Student: What is the starting design, and how does it sit on its target?

The target is PTS fructose transporter subunit IIA from Eubacteriales: MVGIIVSGHGNFASGLLSTLKLIAGEQENVIGIDFIDGQGSAELKNNIKETINNFGDDIFILTDLAGGSPFTNSVLLKEELINKNIEVISGTNIPMLLEVVLGRDNVELKDLIETAKEAGANGINIFKLKEKQLDDENLNDGI

The starting design is a 75-residue minibinder: SDEAAIFRSPEAFREGFRALAARIQEAARRGGEGYEELLALVKRLARMTDDPSQEGLLNLLIPHLERQLRAAAAQ

Here is the predicted structure of the unmutated complex.
Amino acid sequence: MVGIIVSGHGNFASGLLSTLKLIAGEQENVIGIDFIDGQGSAELKNNIKETINNFGDDIFILTDLAGGSPFTNSVLLKEELINKNIEVISGTNIPMLLEVVLGRDNVELKDLIETAKEAGANGINIFKLKEKQLDDENLNDGI
Amino acid sequence: SDEAAIFRSPEAFREGFRALAARIQEAARRGGEGYEELLALVKRLARMTDDPSQEGLLNLLIPHLERQLRAAAAQ
């Protein structure tokens, strides 16, 4: 089973995991690591590393901002921990997290990244009225 | 049993959605056995409600199941 780490600034990780629990219930092998005010980047990296070492060989790390400390430390750990299969993504939203949790047991980690990215993008929607639903086909009865 | 029971209350929908999620995870652990039936079920459920939030949550599962069916067919 792929281990899932969510990490971001402030309450990003804890906030997303509270929503995941509400929607999908309790999930095993899913850990959140918040990067909070007053915490050093080295401490964050050590927390992520410790969590990685408590999982199996396959880890997917979902972060908030590309280039932020959660992202950059995760990339460094991917390069440093040569015996682990680690992938890192940024721009995490609830559709992406749900896709990863539901799909991790069906596909390999390399394919899970692609479905996660697709699900995250497809989860961004703008409301549009369905004007074709107002078609008057039912009013085609000329008198 | 009655598929529309999931819409009896907000609590029934929450429990039913979690049950759908759990069934999808079980299908994943079984190499995709049952994805086709789950997709058909979720599509039917999405058509039964006019509540935008219920429809929105069910529509998260449809693209996921479609991706998983493609992956299973490629094996």

Tutor: It binds in the model mainly through helices 2 and 4. Binder residues Phe17, Leu57 and Leu60 cover a nonpolar patch formed by target Ile23, Pro95 and Leu98. Around it, binder Arg18 hydrogen-bonds to the backbone of target Leu22, Arg29 pairs with target Asp105, and His64 and Arg67 engage target Glu99. Binder Tyr35 and Gln68 meet the target's loop residue Asn106.

All structures and effects here are computed, not measured, with each effect resting on a prediction model's score for the interface. Residues are the binder's unless I assign them to the target, and the parent sequence is the best design so far.

Student: What does A21M/Y35D/Q68S do?

Tutor: It is expected to reduce affinity sharply. Met21 in helix 2 reaches target Ala24 and Leu102 better than alanine does. But Asp35 in helix 3 leaves target Asn106, and Ser68 in helix 4 loses glutamine's hydrogen bond to it. The shorter side chains may leave that loop unsupported.

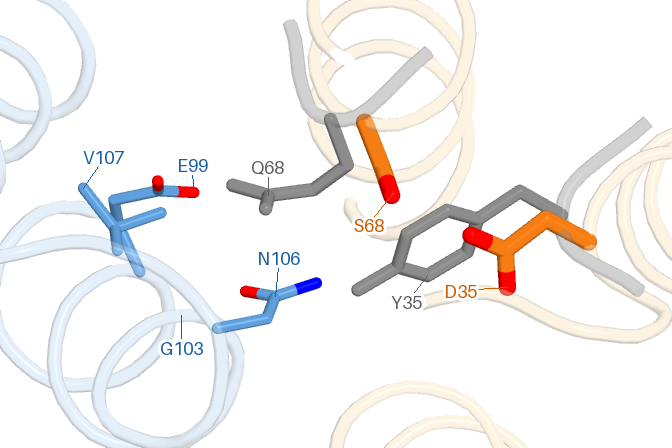
Q68S and Y35D near target Asn106 and Val107, with old side chains gray, new ones orange and target residues blue. These views use one predicted model apiece and draw its polar contacts as dashes; the text follows the consensus of the predictions, so the two can differ.

Student: And R18A/A28G/R67N?

Tutor: The modelled interaction gets much weaker, and the binder shifts. Ala18 in helix 2 trades the hydrogen bond to target Leu22 for a backbone one to target Ile23. Gly28 loses packing on the target loop, and Asn67 in helix 4 forfeits salt bridges to target Glu99 and Glu118. Any of these could contribute.

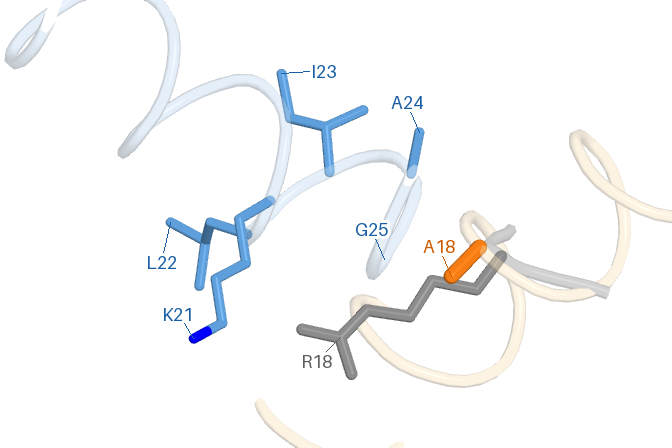
R18A beside target Leu22, Ile23 and Ala24.

Student: How does A21L/L60F/Q68K compare?

Tutor: It is inferior by the score. Leu21 lies against target Ala24 and Leu102, and Phe60 in helix 4 keeps leucine's partners. Lys68 bonds to the backbone of target Gly103 instead of target Asn106. Ala28 and Tyr35 lose their packing on the loop, which new backbone hydrogen bonds apparently don't offset.

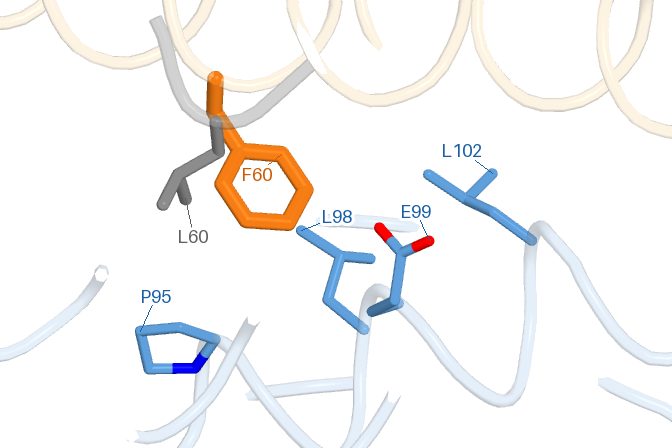
L60F beside target Pro95 and Leu98.

Student: What about A21I/V42A/Q68M?

Tutor: This candidate is expected to enhance affinity and becomes the parent sequence. Ile21 fits against target Ile23, Ala24 and Leu102. Met68 exchanges a hydrogen bond for packing on target Asn106, Val107 and Thr115, while Ala42 in helix 3 stays off the interface. Added nonpolar contact is a plausible cause, though no single substitution can take the credit.

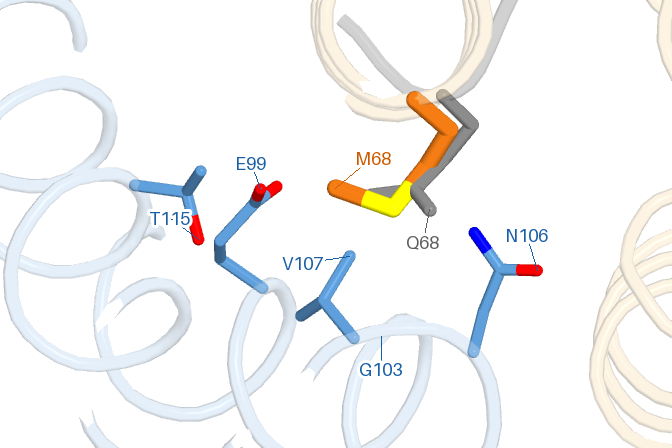
Q68M among target Asn106, Val107 and Thr115.

Student: What happens with Q25L/A28V/R29V in helix 2?

Tutor: It is far inferior by the score, and the model cannot place it reliably. In the parent, Gln25 hydrogen-bonds to target Gln27, while Ala28 and Arg29 meet target Asp105. Leucine and valine can supply neither the hydrogen bond nor the salt bridge, so they probably suit this polar edge poorly.

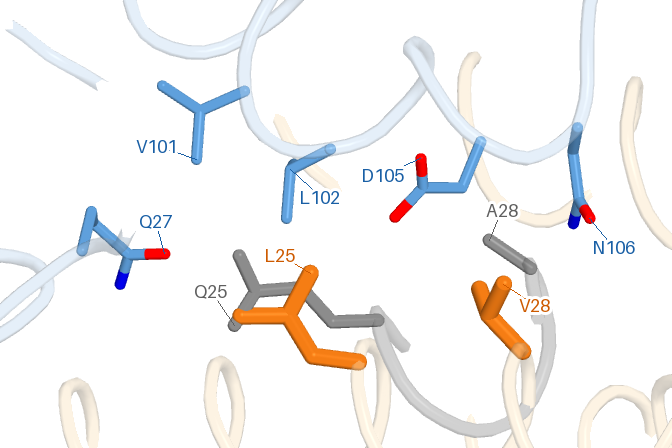
A28V and Q25L near target Gln27, Leu102 and Asp105.

Student: And I21A/L61F/R70E?

Tutor: The modelled interaction weakens greatly. Ala21 keeps only target Ala24 of isoleucine's partners, although Phe61 in helix 4 now reaches target Leu102. Further along that helix, Glu70 removes the parent's salt bridge to target Glu118 and puts a like charge nearby.

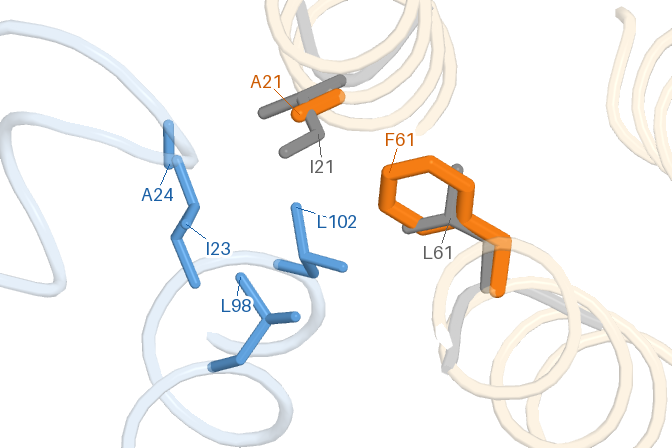
I21A and L61F near target Ile23, Ala24 and Leu102.

Student: How does R23E/E55R/A71L fare?

Tutor: It is superior by the score, so all three substitutions carry forward. Leu71, late in helix 4, rests on target Val107, which alanine only grazes. That nonpolar contact is the likeliest explanation. Positions 23 and 55 have no lasting target contact before or after, but their charge reversals could act indirectly.

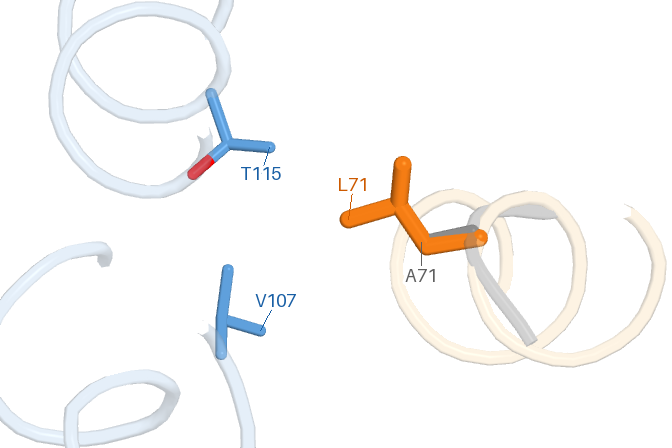
A71L beside target Val107 and Thr115.

Student: What does Y35I do alone?

Tutor: It is expected to reduce affinity greatly. Tyr35 only brushes target Asn106 in this parent, and isoleucine doesn't engage it. Elsewhere, Ile21 loses target Ile23, and Arg67 loses packing on target Glu118 and Ala119. So small a local change hardly explains the drop, but tyrosine may help position the helices.

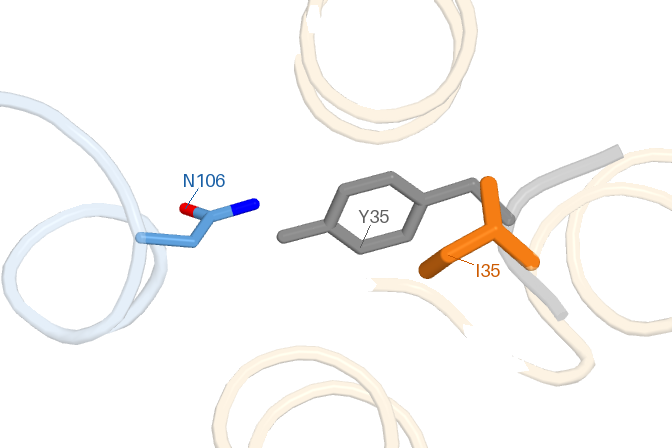
Y35I near target Asn106.

Student: And Q25P/H64F/A73R?

Tutor: The modelled interaction becomes far weaker. Pro25 loses the hydrogen bond to target Gln27 and may distort helix 2, where Arg29 also lets go of target Asp105. Phe64 in helix 4 still packs on target Glu99 and Leu102, but cannot hydrogen-bond to the glutamate as histidine does. Arg73 stays clear of the target.

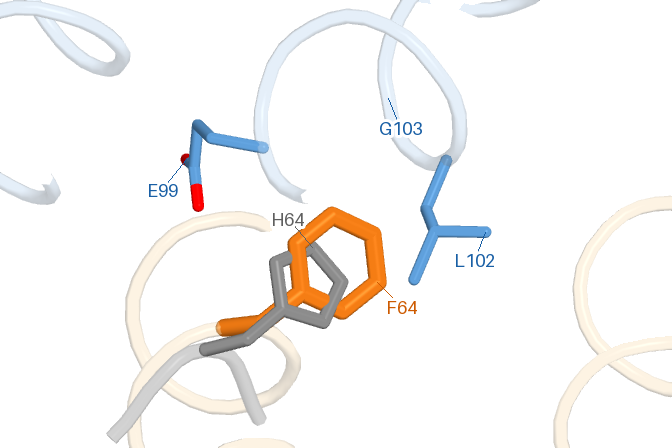
H64F beside target Glu99, Leu102 and Gly103.

Student: What about I21R?

Tutor: It is much inferior by the score, with no dependable binding arrangement. Isoleucine sits among target Ile23, Ala24 and Leu102, so a long, charged side chain would probably be crowded there and lack a partner for its charge.

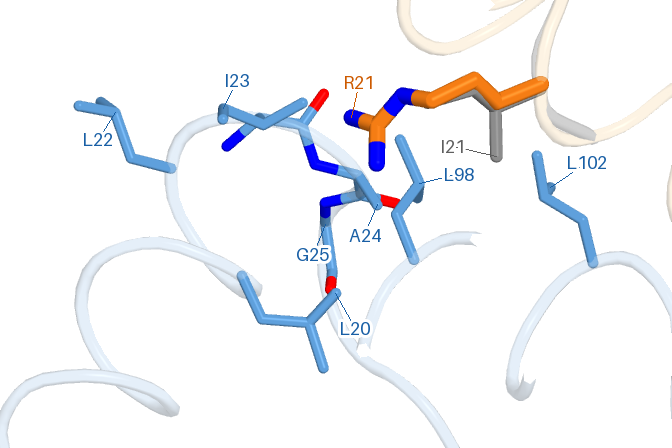
I21R laid onto the parent's pose, near target Ile23, Ala24 and Leu102.

Student: And I21V/Y35T/R70Y?

Tutor: A large reduction in affinity is expected. Val21 retains only target Ala24, and Thr35 doesn't reach target Asn106. Tyr70 gives up the salt bridge to target Glu118, which Arg67 takes over. This candidate alone cannot tell us which change matters most.

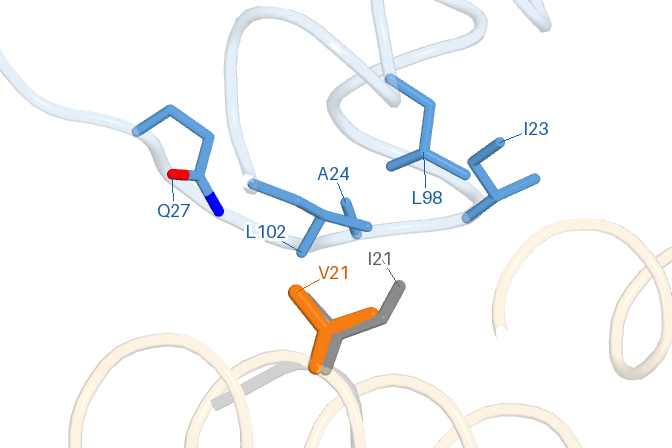
I21V near target Ile23, Ala24 and Leu102.

Student: How does R18Y/I21L/M68I do?

Tutor: The modelled interaction gets considerably weaker. Tyr18 preserves the hydrogen bond to target Leu22 but loses packing on target Ala24 and Gly25. Leu21 misses target Ile23, and Ile68 only skims target Val107, where methionine packs. The last two remain nonpolar, which suggests that shape and reach matter too.

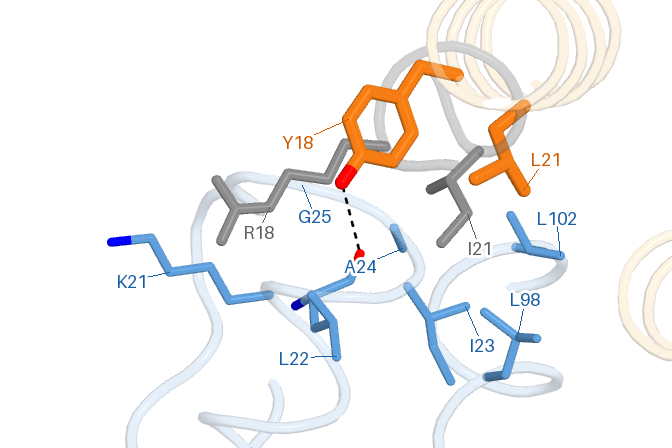
R18Y and I21L near target Leu22, Ile23, Ala24 and Leu102.

Student: What about R67Y?

Tutor: It is far inferior by the score, and its placement becomes uncertain. Arg67 pairs with target Glu99 while lying along target Thr115, Glu118 and Ala119. A rigid, neutral ring presumably cannot replace a flexible positive side chain between those glutamates.

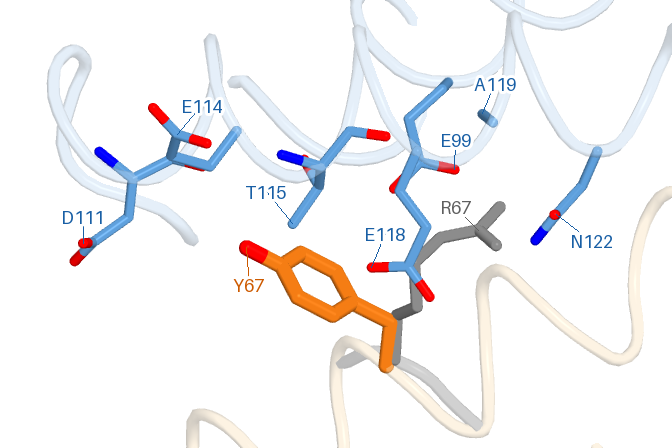
R67Y laid onto the parent's pose, near target Glu99, Thr115 and Glu118.

Student: And I21V by itself?

Tutor: Expected affinity is essentially unchanged, and the parent keeps isoleucine. Valine loses target Ile23 but holds target Ala24 and Leu102, so that lost contact seems dispensable. This points to Y35T, R70Y or the combination as the trouble in I21V/Y35T/R70Y.

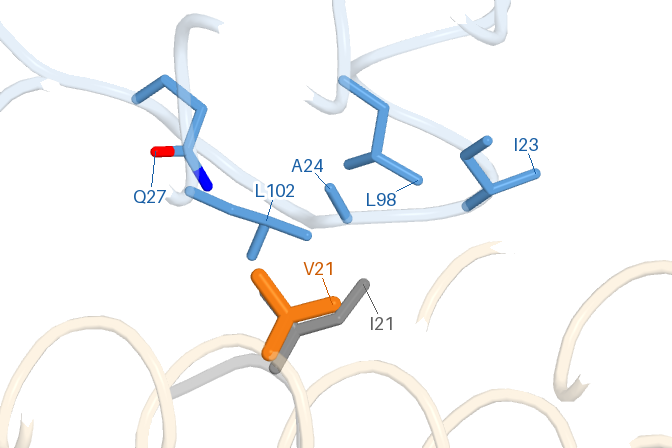
I21V beside target Ile23, Ala24 and Leu102.

Student: What does I24W/Q25V/G31Y do?

Tutor: It is expected to reduce affinity markedly. Trp24 in helix 2 keeps isoleucine's contact with target Leu102 and adds a backbone hydrogen bond there. However, Val25 cannot bond to target Gln27, and Tyr31, in a loop, gains nothing at target Asn106. Ile21 and Leu57 both lose target Ile23, perhaps because the added bulk lifts them away.

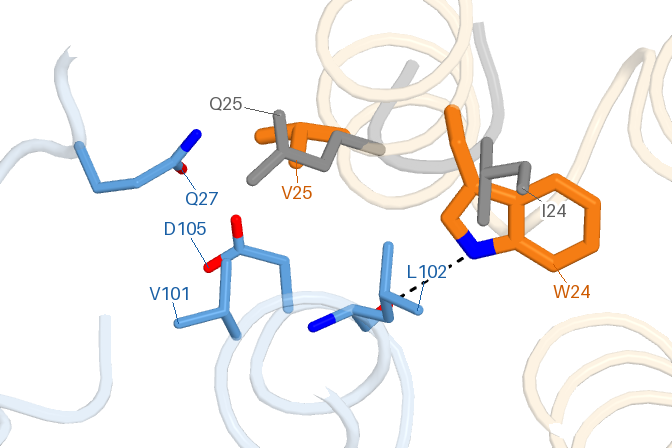
Q25V and I24W near target Gln27 and Leu102.

Student: And L60W/H64N/R67D in helix 4?

Tutor: The modelled interaction gets much weaker, and no trustworthy complex emerges. Tryptophan may be too large for leucine's place on target Pro95 and Leu98. Asparagine may not reproduce histidine's hold on target Glu99, and aspartate replaces a salt bridge to that glutamate with likely repulsion.

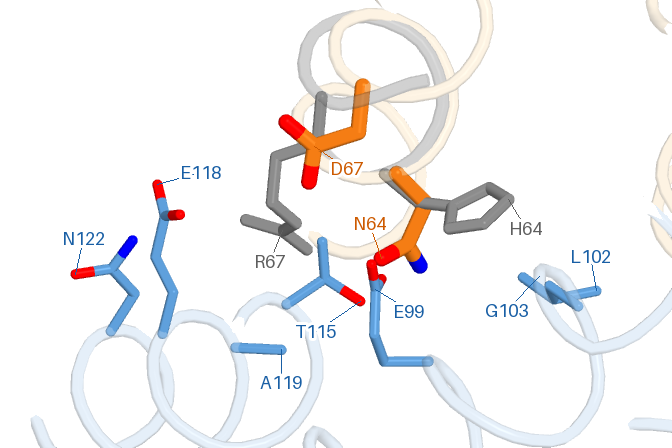
R67D and H64N laid onto the parent's pose, near target Glu99, Leu102 and Glu118.

Student: How does P63G compare?

Tutor: It is superior by the score and becomes the parent sequence. Neither residue at 63 makes lasting contact with the target, yet Arg67 gains packing on target Glu99, and Leu71 reaches target Asp111. Proline interrupts helical hydrogen bonding, so removing it may let helix 4 settle more closely.

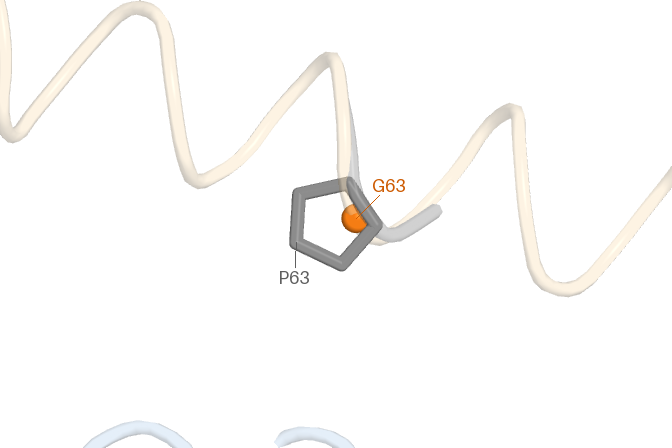
P63G with the old binder laid onto the new pose, and no target residue near enough to draw.

Student: What about Y35Q?

Tutor: The modelled interaction stays about level, so tyrosine remains. Tyr35 hydrogen-bonds to target Asn106 in this parent, and glutamine does likewise. Ala28 and Met68 gain contact with that asparagine, while Leu71 loses its target contacts. Length plus a polar tip may be what aspartate, isoleucine and threonine lack here.

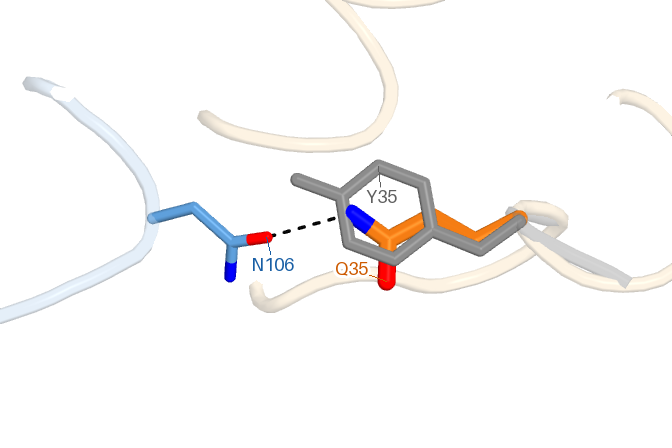
Y35Q beside target Asn106.

Student: And F17M/A28H/D51I?

Tutor: It is expected to reduce affinity substantially. Met17 in helix 2 only grazes target Ile23, where phenylalanine packs. His28 bonds to the backbone of target Leu102 and meets target Asn106, but it and Arg29 both lose packing on target Asp105. Ile51, in a loop, stays off the interface. The new hydrogen bond apparently cannot repay the lost packing.

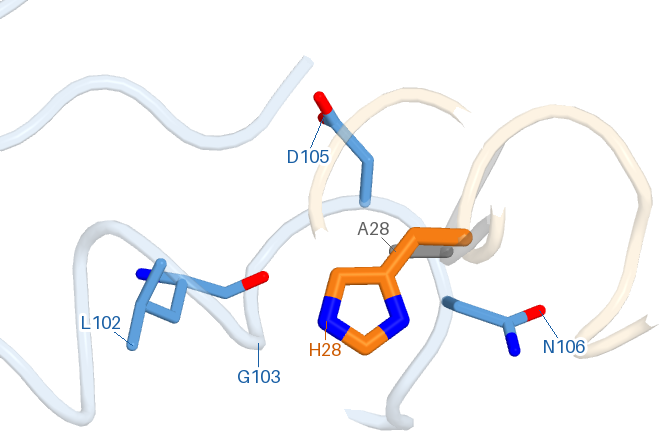
A28H near target Leu102, Asp105 and Asn106.

Student: Which design comes out best overall?

Tutor: The one carrying A21I/R23E/V42A/E55R/P63G/Q68M/A71L. It is far superior to the start by the score, and its interface is confidently predicted.

Its sequence is: SDEAAIFRSPEAFREGFRALIAEIQEAARRGGEGYEELLALAKRLARMTDDPSQRGLLNLLIGHLERMLRLAAAQ

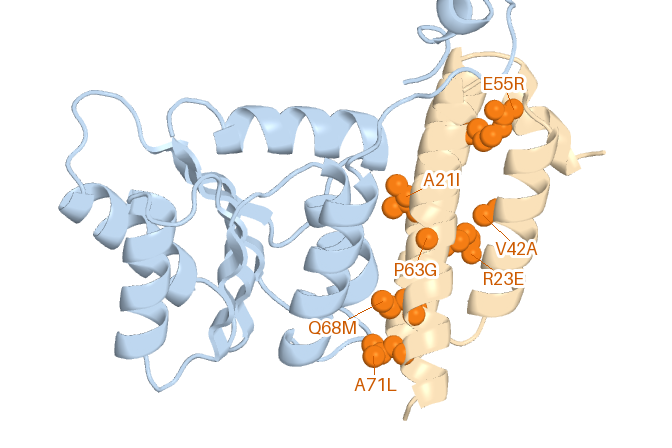
The final complex, with the target pale blue, the binder pale orange and side chains that differ from the start as orange spheres.

Student: So what does this target want from a binder?

Tutor: The predictions favor a nonpolar center with polar partners around it. Phe17, Ile21, Ile24, Leu57 and Leu60 cover target Ile23, Ala24, Pro95, Leu98 and Leu102, with valine also tolerated at 21. Met68 and Leu71 extend the packing to target Val107, and helix 4 does better with glycine than proline at 63.

Around the center, they favor Arg67 and His64 at target Glu99, and tyrosine or glutamine at 35 toward target Asn106. They also support keeping Arg18 for the backbone of target Leu22, Gln25 for target Gln27, Ala28 and Arg29 for target Asp105, and Arg70 for target Glu118. That evidence is less direct, since those positions change only in combinations.

The clearest things to avoid are arginine at 21, isoleucine at 35 and tyrosine at 67. More tentatively, the predictions disfavor acidic residues facing the target's glutamates, nonpolar replacements along the polar edge, and extra bulk that adds one contact while disturbing its neighbors.